# A nanobody against an OmpR/PhoB-type domain

An aspartate in a surface loop marked this site on an OmpR/PhoB-type domain-containing protein from Arcobacteraceae. It lay between a second aspartate and a patch of nonpolar side chains.

Target sequence: MYYFDSKTITFNNCVVALTKKELEVLDILCKNINKNISYEYLKDIVWINKNISDSTVQNVVSRLKKKLDDINIENISNFGYVLKK

Starting nanobody: QVQLQESGGGLVQAGGSLRLSCAASGRTSSIIAMGWFRQAPGKEREFVAAINFLFDTIKYVDSVKGRFTISRDNSKNTVYLEMNSLKPEDTAVYYCGATTVLPKSISDIRALWYWGQGTQVTVSS

Predicted complex (target, then binder):
């Protein structure tokens, strides 16, 4: 069961199987609806700046989009992503 | 855990309008989506419109786009369905649904919905 509030999304209430990285990215985007989130911010928070490529982040976001039909994540060229309302 | 109460159904002539309301009670802080489904006699329940509260997205079935508007009032845990330009084929029992589990799609009737009792909408020629 999800307890949705302004802070967290619990993993155990998701019908769709999301990986830990997918949940961490999703959580950041959902807390920042309509705000641009950089690749570097995602790398710092989710991967703890382990020198991963932009394509690693892109793959996680791509899987989120495929797994969740209702989500509107837009790519911001040369910057990152935004979850749009 | 979640209880839903629909209201606003009735009999209306084609071209007319109705506004449905659905008030949620119980563990409402765990609701992540609410919406409307409908069931005509002899048919399966079908998706009409819903709001995903987690992503702030709205979806409609194609046959109601431009005629129906779904909205919410966060302070009352209530969703509304404003139905305009009603047609006889809109005749059905309209069910409010709410889910506490993130589905792949809020248009999927197979998601884990709590259901209201339904409200009858009848559109005469």
């Amino acid at each position: 069961m999800y307890y949705f509030d302004s802070k967290t999304i619990t993993f155990n209430n998701c019908v769709v199987a999301l990986t830990k990285k997918e949940l961490e990215v999703l959580d950041i985007l959902c807390k920042n609806i309509n705000k641009n989130i950089s690749y570097e911010y995602l790398k710092d928070i989710v991967w703890i700046n382990k020198n991963i490529s932009d394509s690693t982040v892109q793959n996680v976001v791509s899987r989120l989009k495929k797994k969740l039909d209702d989500i509107n994540i837009e790519n911001i060229s040369n910057f990152g992503y935004v979850l749009k309302k | 855990q979640v209880q839903l109460q629909e209201s606003g159904g009735g009999l209306v002539q084609a071209g007319g309008s109705l506004r449905l309301s659905c008030a949620a009670s119980g563990r409402t802080s765990s609701i992540i989506a609410m919406g409307w489904f409908r069931q005509a006699p002899g048919k399966e329940r079908e998706f009409v419109a819903a709001i995903n509260f987690l992503f702030d997205t709205i979806k409609y079935v194609d046959s109601v786009k431009g005629r129906f508007t779904i909205s919410r009032d966060n302070s009352k845990n209530t969703v509304y369905l404003e139905m305009n330009s009603l047609k006889p084929e809109d005749t059905a029992v309209y069910y409010c649904g709410a889910t506490t589990v993130l589905p792949k799609s809020i248009s999927d009737i197979r998601a884990l919905w709590y259901w209201g009792q339904g409200t009858q909408v009848t559109v005469s020629s």

All structures and outcomes here are model predictions, and experiments might show different effects on binding. Numbering runs sequentially along each chain, without an antibody scheme.

That aspartate, the target's D70, met both CDR2 (N52, F55, T57, K59) and CDR3 (I106) of the binder. Each variant was made from the template, the best design so far, and compared with it.

## The nonpolar patch and its borders

R27G/V101K changed the binder's R27, in CDR1 with no steady contact, and V101, in CDR3 against the target's V15. The modelled interaction became much weaker. No reliable pose emerged, though a charge beside V15 may have been unwelcome.

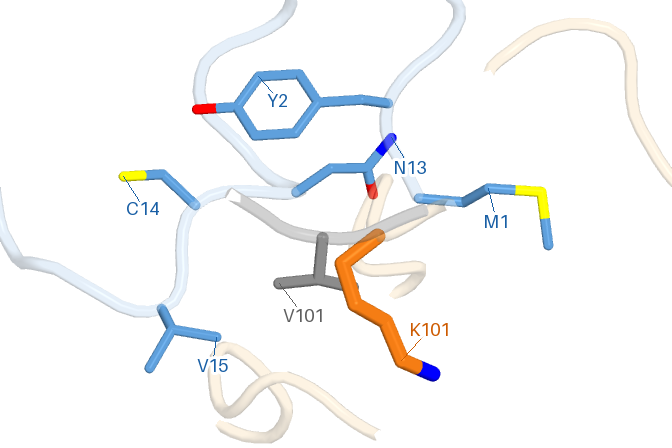
V101K is overlaid on the template's pose near C14 and V15, with the old side chain gray, the new one orange and target residues blue. The close-ups each come from a single predicted structure, whose polar contacts are dashed; the text goes by what most predictions agree on, which may be fewer bonds.

R27Q/S30P/F55K/D56E reached across CDR1 and CDR2. R27 was free, S30 grazed the target's M1 and Y2, F55 lay against its L26, C30, L68, D70, I71 and L83, and D56 met its I33 and K85. The variant underperformed badly in silico and had no dependable pose. Lysine in F55's largely nonpolar surroundings was a plausible cause.

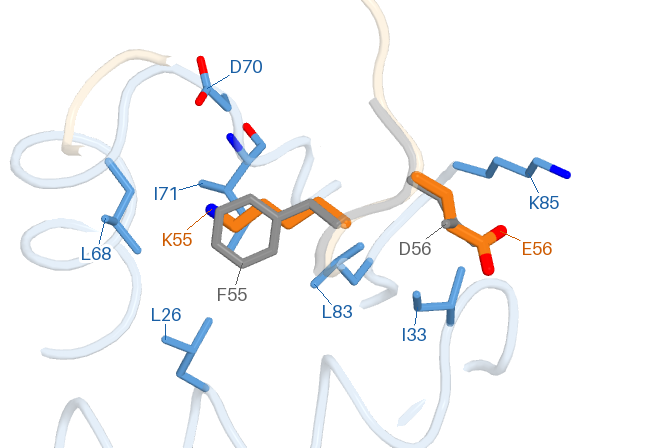
F55K/D56E is overlaid on the template's pose near target L26, I33, I71, L83 and K85.

F55L/L102E shrank that ring and replaced CDR3's L102, which touched the target's C14 and L68 and shared a backbone hydrogen bond with V15. The pair was predicted to weaken binding greatly. Its placement was unresolved, but burying a carboxylate beside L68 would probably be costly.

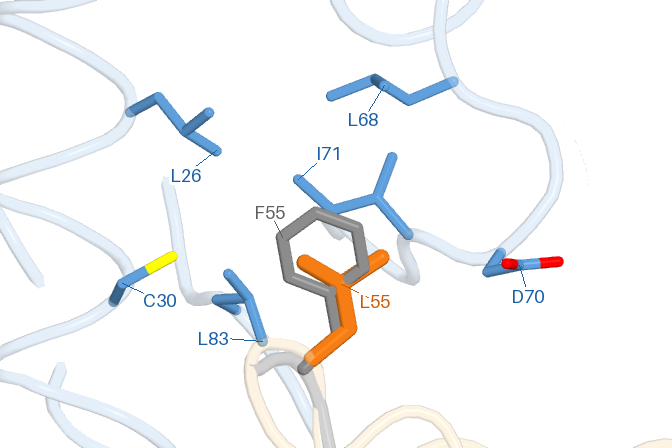
F55L is overlaid on the template's pose among target L26, C30, L68, I71 and L83.

L102Q/K104M altered the same leucine and the binder's K104, which formed a salt bridge with the target's D69 and hydrogen bonds to the backbones of K66 and D69. This was expected to be a weaker binder, and it could not be placed reliably. Glutamine may have been too polar, and methionine could not maintain the salt bridge.

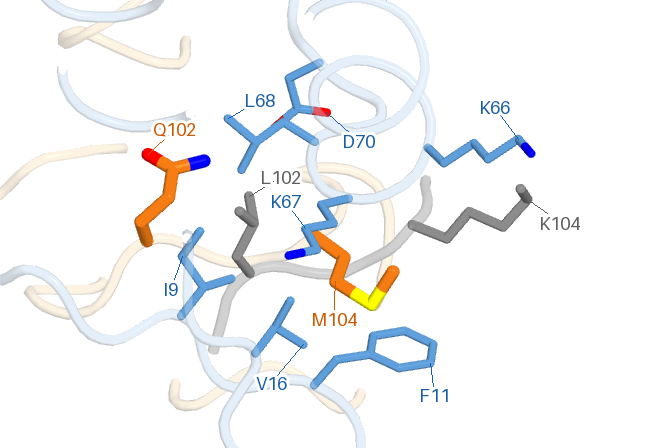
L102Q/K104M is shown near target V16, K66, K67 and L68.

R27T/S29H/L54T/S105P involved the free R27, S29 brushing the target's F4, L54 against its C30, and S105 against its D69. The mutations were predicted to diminish binding sharply. With the pose uncertain, lost packing at 54 and a constrained CDR3 backbone were both candidates.

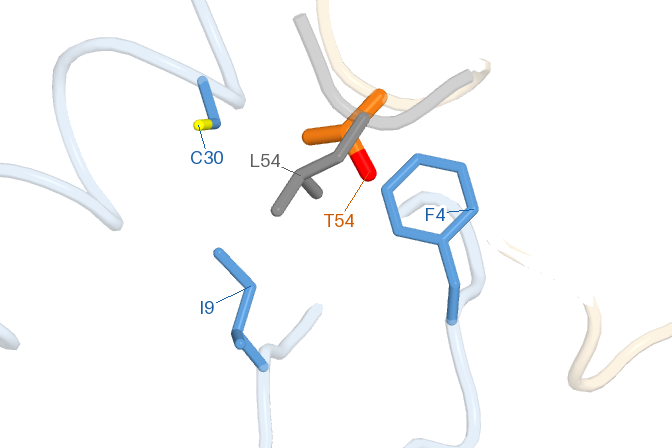
L54T is overlaid on the template's pose near target F4, I9 and C30.

## The acidic loop and its neighbours

F55L/K104N shortened the binder's residues on the nonpolar patch and on D69. The modelled interaction weakened, and no trustworthy pose remained. Asparagine, short and neutral, probably could not replace lysine's reach and charge.

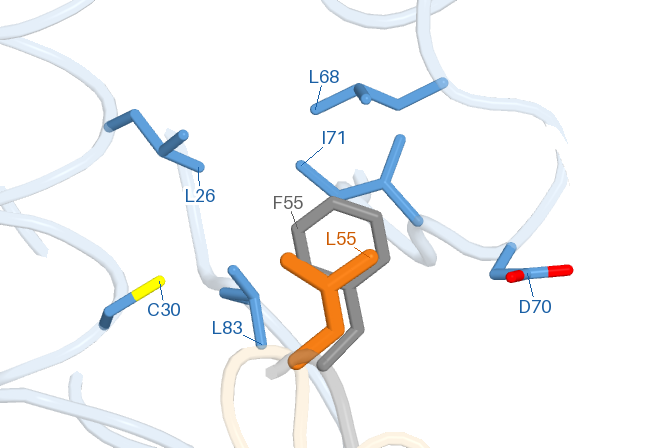
F55L is shown with target L26, C30, L68, I71 and L83.

S105L/Y114F changed CDR3's serine beside the target's D69 and a tyrosine with no steady contact. It underperformed the template in silico. L105 still touched D69 and F114 stayed free, but the pose shifted. The binder's L102 gained the target's V16 and L18, while L54 left C30, and N52 and T57 lost their hydrogen bonds to D70. The CDR2 losses may have outweighed the gains.

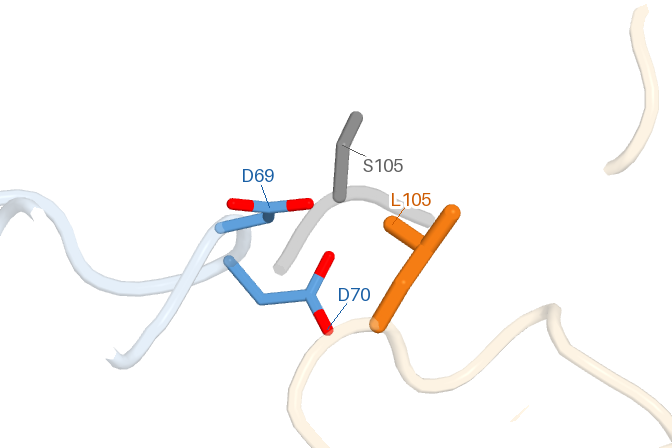
S105L is shown beside target D69 and D70.

S29P/S105P placed prolines where the binder grazed F4 and touched D69. A far weaker binder was expected, with no clear pose. Proline restricts the backbone and removes its amide hydrogen, which may have disturbed either loop.

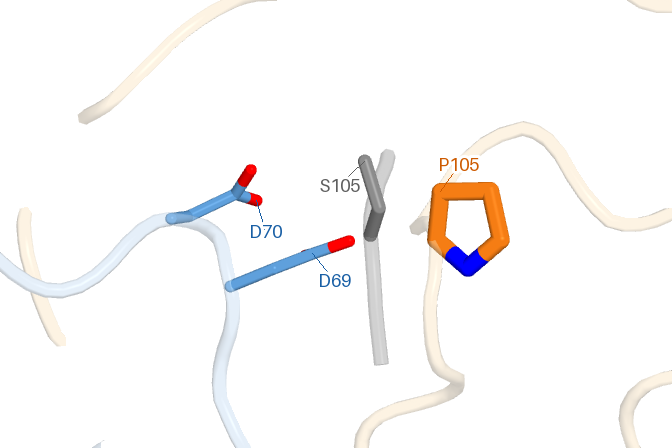
S105P is shown beside target D69 and D70.

F55L/I106V trimmed the ring on the patch and the binder's I106, which rested on D70 and hydrogen-bonded to it through the backbone. Predicted binding was essentially unchanged. L55 touched only the target's D70 and I71, and V106 kept the bond without the packing. The binder's N52, T57 and K59 lost hydrogen bonds, while new ones from L102 to the target's V16 and from S105 to D70 perhaps compensated. Leucine could thus be tolerated at 55, casting suspicion on its earlier partners, L102E and K104N.

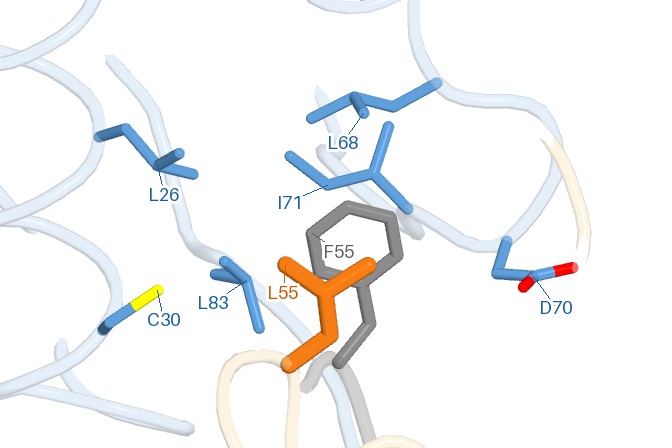
F55L is shown among target L26, C30, D70, I71 and L83.

K59R/T100I changed CDR2's K59, which packed and formed a salt bridge with the target's D70 and bonded to D69's backbone, and CDR3's T100, which grazed M1. The variant performed much like the template in silico. In a shifted pose, R59 kept both polar links, I100 had no steady partner, and K104 gained a backbone bond with the target's C14. Arginine apparently supplied the same chemistry as lysine.

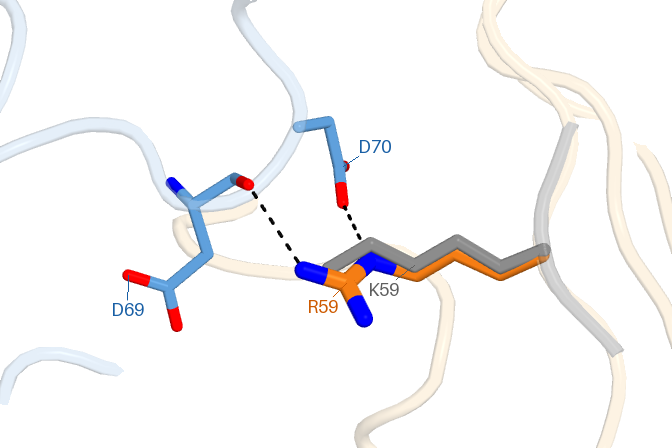
K59R is shown by target D69 and D70, with the old binder overlaid on the new pose.

N52A/Y114R removed a CDR2 amide hydrogen-bonded to D70 and put a charge at the noncontacting 114. The modelled interaction became far weaker, leaving no reliable pose. Other variants lost that bond without such a penalty, so the contacts did not explain the result.

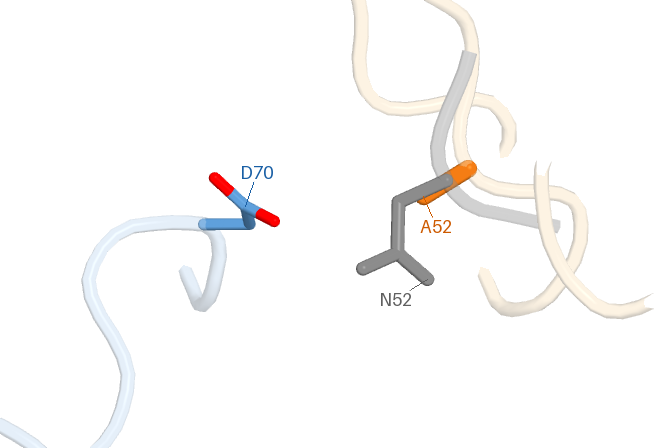
N52A is overlaid on the template's pose beside target D70.

S30N/F55P changed the serine near the target's M1 and Y2 and the ring on the patch. It was predicted to weaken binding. The pose was uncertain, but proline probably covered the patch poorly and may have bent CDR2.

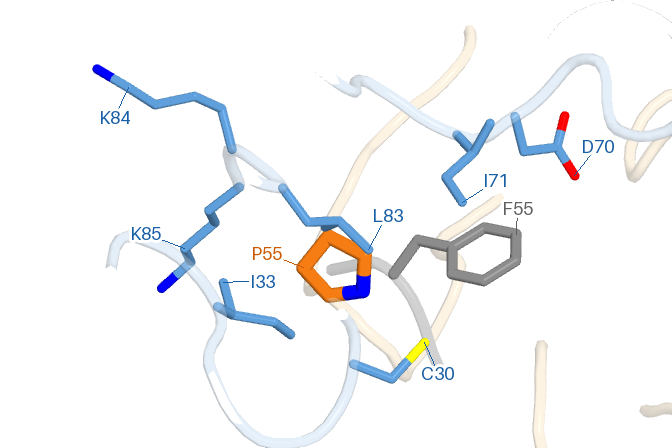
F55P is overlaid on the template's pose near target C30, I33, I71 and L83.

K104R/S105R/I109P/L112K altered CDR3's residues on D69, together with I109 and L112, which had no steady contacts. The variant underperformed heavily in silico and lacked a credible pose. Although arginines can pair with aspartate, the bulkier group at 104 or the proline may have distorted the loop.

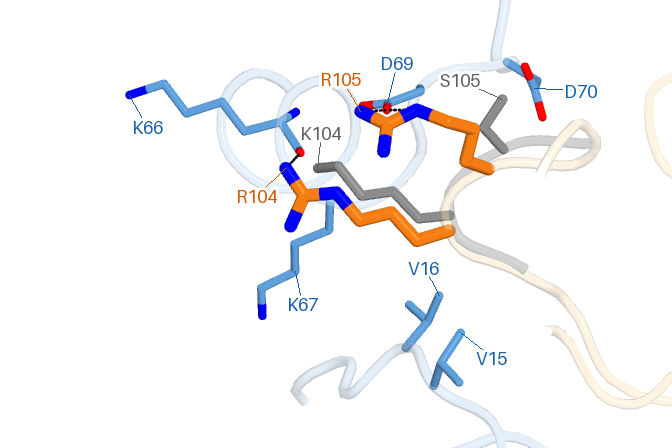
K104R/S105R is shown near target K66, K67, D69 and D70.

## The leucine cluster and the flanks of the site

L102W/I106M enlarged the binder's leucine on C14 and L68 and replaced its isoleucine on D70. The pair was predicted to boost binding and became the template. In a shifted pose, W102 lay against the target's V16, L18, L23, L26 and L68, with a backbone bond to V16, while M106 kept isoleucine's contacts. The binder's K104 and R110 gained the target's C14, though N52 and K59 lost hydrogen bonds. The broad indole probably filled the leucine cluster better, but it was not tested alone.

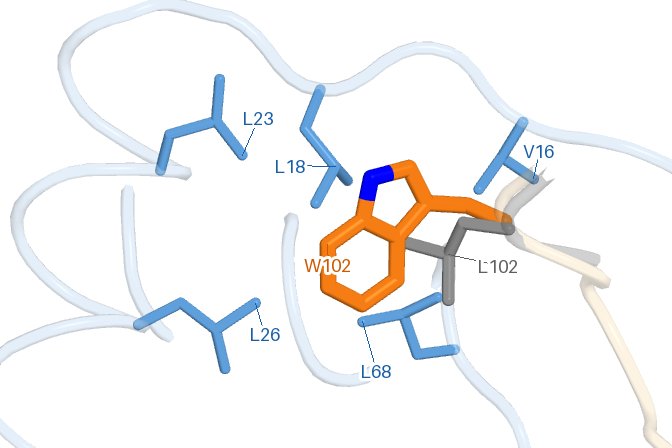
L102W is shown among target V16, L18, L23, L26 and L68, with the old binder overlaid on the new pose.

L54M/S105R changed the binder's residues against C30 and D69. The modelled interaction grew stronger, and both mutations were carried forward. R105 added a salt bridge with D69, whereas M54 only grazed the target's C30 and I33. The binder's T57 and K59 settled against D70, though K59 lost its salt bridge and F55 left L26 and L68. The new charge pair was the likelier contributor, suggesting that S105R's earlier companions had been the problem.

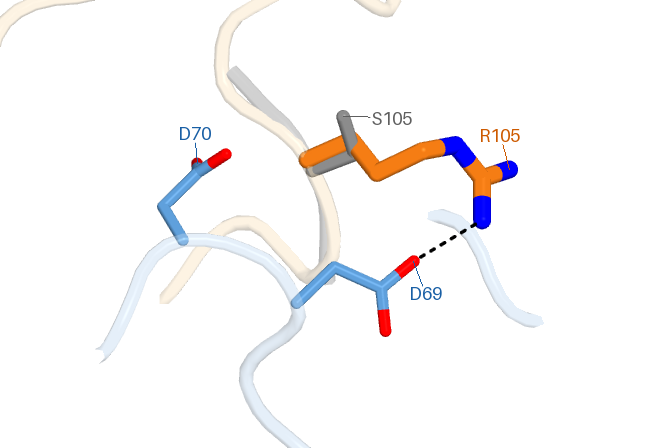
S105R is shown beside target D69 and D70.

F55S/R105L replaced the ring, now on the target's C30, D70, I71 and L83, and the arginine paired with D69. It was expected to be a much weaker binder. No firm pose was found, but giving up both nonpolar cover and a salt bridge could account for the drop.

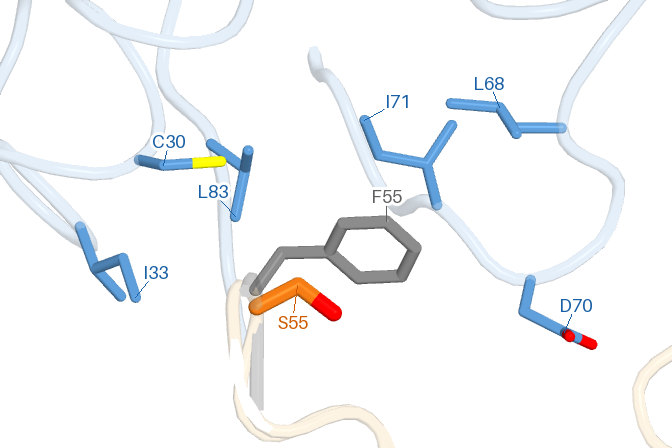
F55S is overlaid on the template's pose near target C30, I71 and L83.

D56A/V101Q/M106I/L112Y changed the binder's D56, which touched I33 and by now formed a salt bridge with K85, along with V101 and L112, both on V15, and M106 on D70. It outperformed the template in silico and replaced it. A56 touched only K85, Q101 stayed on V15, and I106 kept methionine's contacts. Y112 had no steady partner, and the binder's D108 left C14. These contacts did not explain the gain, though the K85 salt bridge was evidently dispensable.

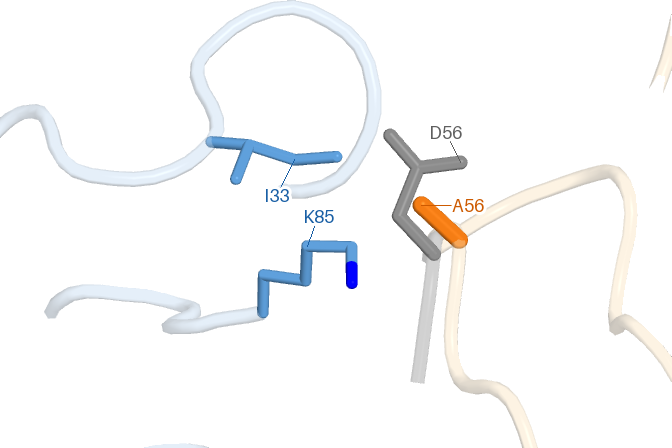
D56A is shown beside target I33 and K85.

K104R/I106Y enlarged the binder's residues on D69 and D70, with K104 also engaging the target's C14, V16 and K66. The pair was predicted to diminish binding severely. The pose shifted, R104 left D69 and K66 for N13 while keeping C14 and V16, and Y106 had no steady contact. CDR2's F55 and T57 lost contacts with D70, despite gains for M54 and F55 elsewhere. The larger side chains probably fitted the acidic loop poorly.

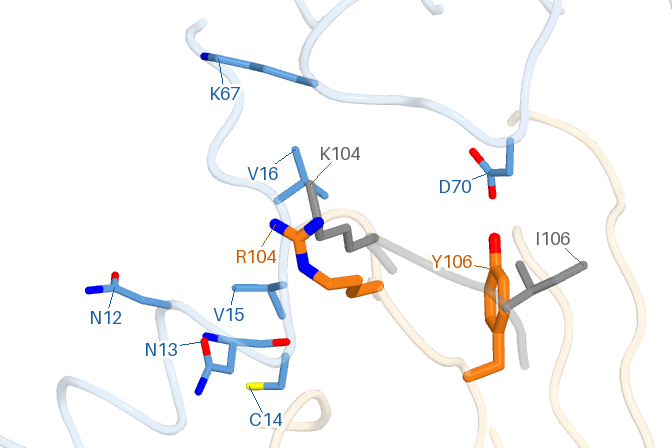
K104R/I106Y is shown near target N13, C14, V16 and D70.

P103L/I106P changed a CDR3 proline that brushed the target's C14, V15 and L68, and the isoleucine on D70. The modelled interaction weakened greatly. L103 made only glancing contacts, and P106 touched D70 without the hydrogen bond, as expected for a residue lacking an amide hydrogen. The binder's T57 also left D70, and W102 left L68. The missing bond or an altered loop shape was probably responsible.

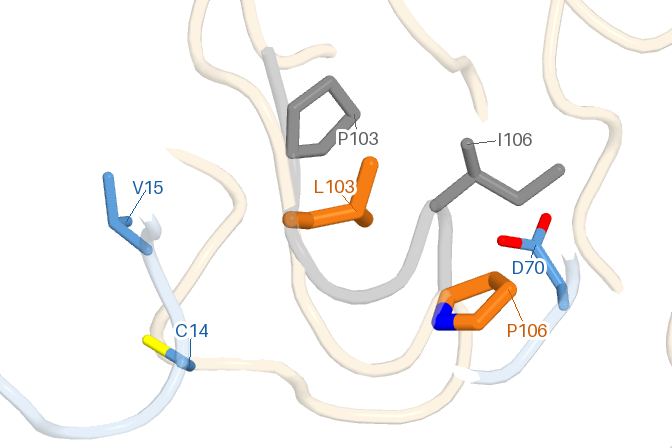
P103L/I106P is shown near target C14, V15 and D70.

## The interface as a whole

The best design carried L54M/D56A/V101Q/L102W/S105R/L112Y, with isoleucine restored at 106. It had a confidently modelled interface and was expected to be a far stronger binder than the starting nanobody.

Final nanobody: QVQLQESGGGLVQAGGSLRLSCAASGRTSSIIAMGWFRQAPGKEREFVAAINFMFATIKYVDSVKGRFTISRDNSKNTVYLEMNSLKPEDTAVYYCGATTQWPKRISDIRAYWYWGQGTQVTVSS

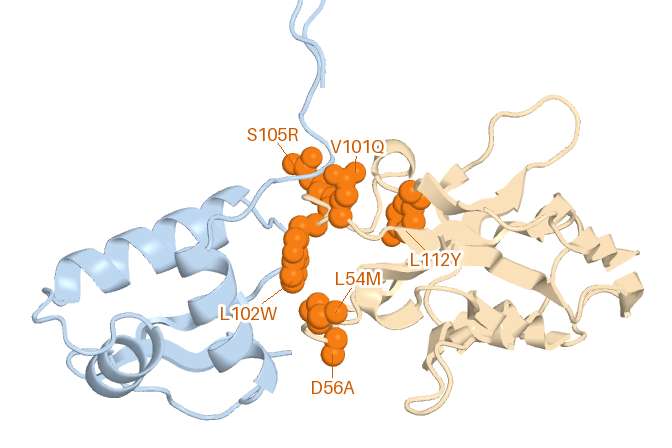
The final complex has the target in pale blue, the binder in pale orange and side chains differing from the start as orange spheres.

The predictions favored nonpolar cover on both sides of the target's acidic loop: tryptophan at binder position 102 against L18, L23, L26 and L68, and phenylalanine at 55 against C30, I71 and L83, where leucine was tolerated in one pairing. For D69 they favored lysine at 104 and arginine at 105. For D70 they favored an aliphatic residue at 106 with its backbone amide free to bond, supported by T57. Backbone bonds from binder positions 102 and 104 to the target's V16 and C14 completed the fit.

Although no mutation was tested alone, the predictions argued against polar or charged residues at 55 and 102, replacement of K104, proline at 55, 105 or 106, leucine at 105 and tyrosine at 106.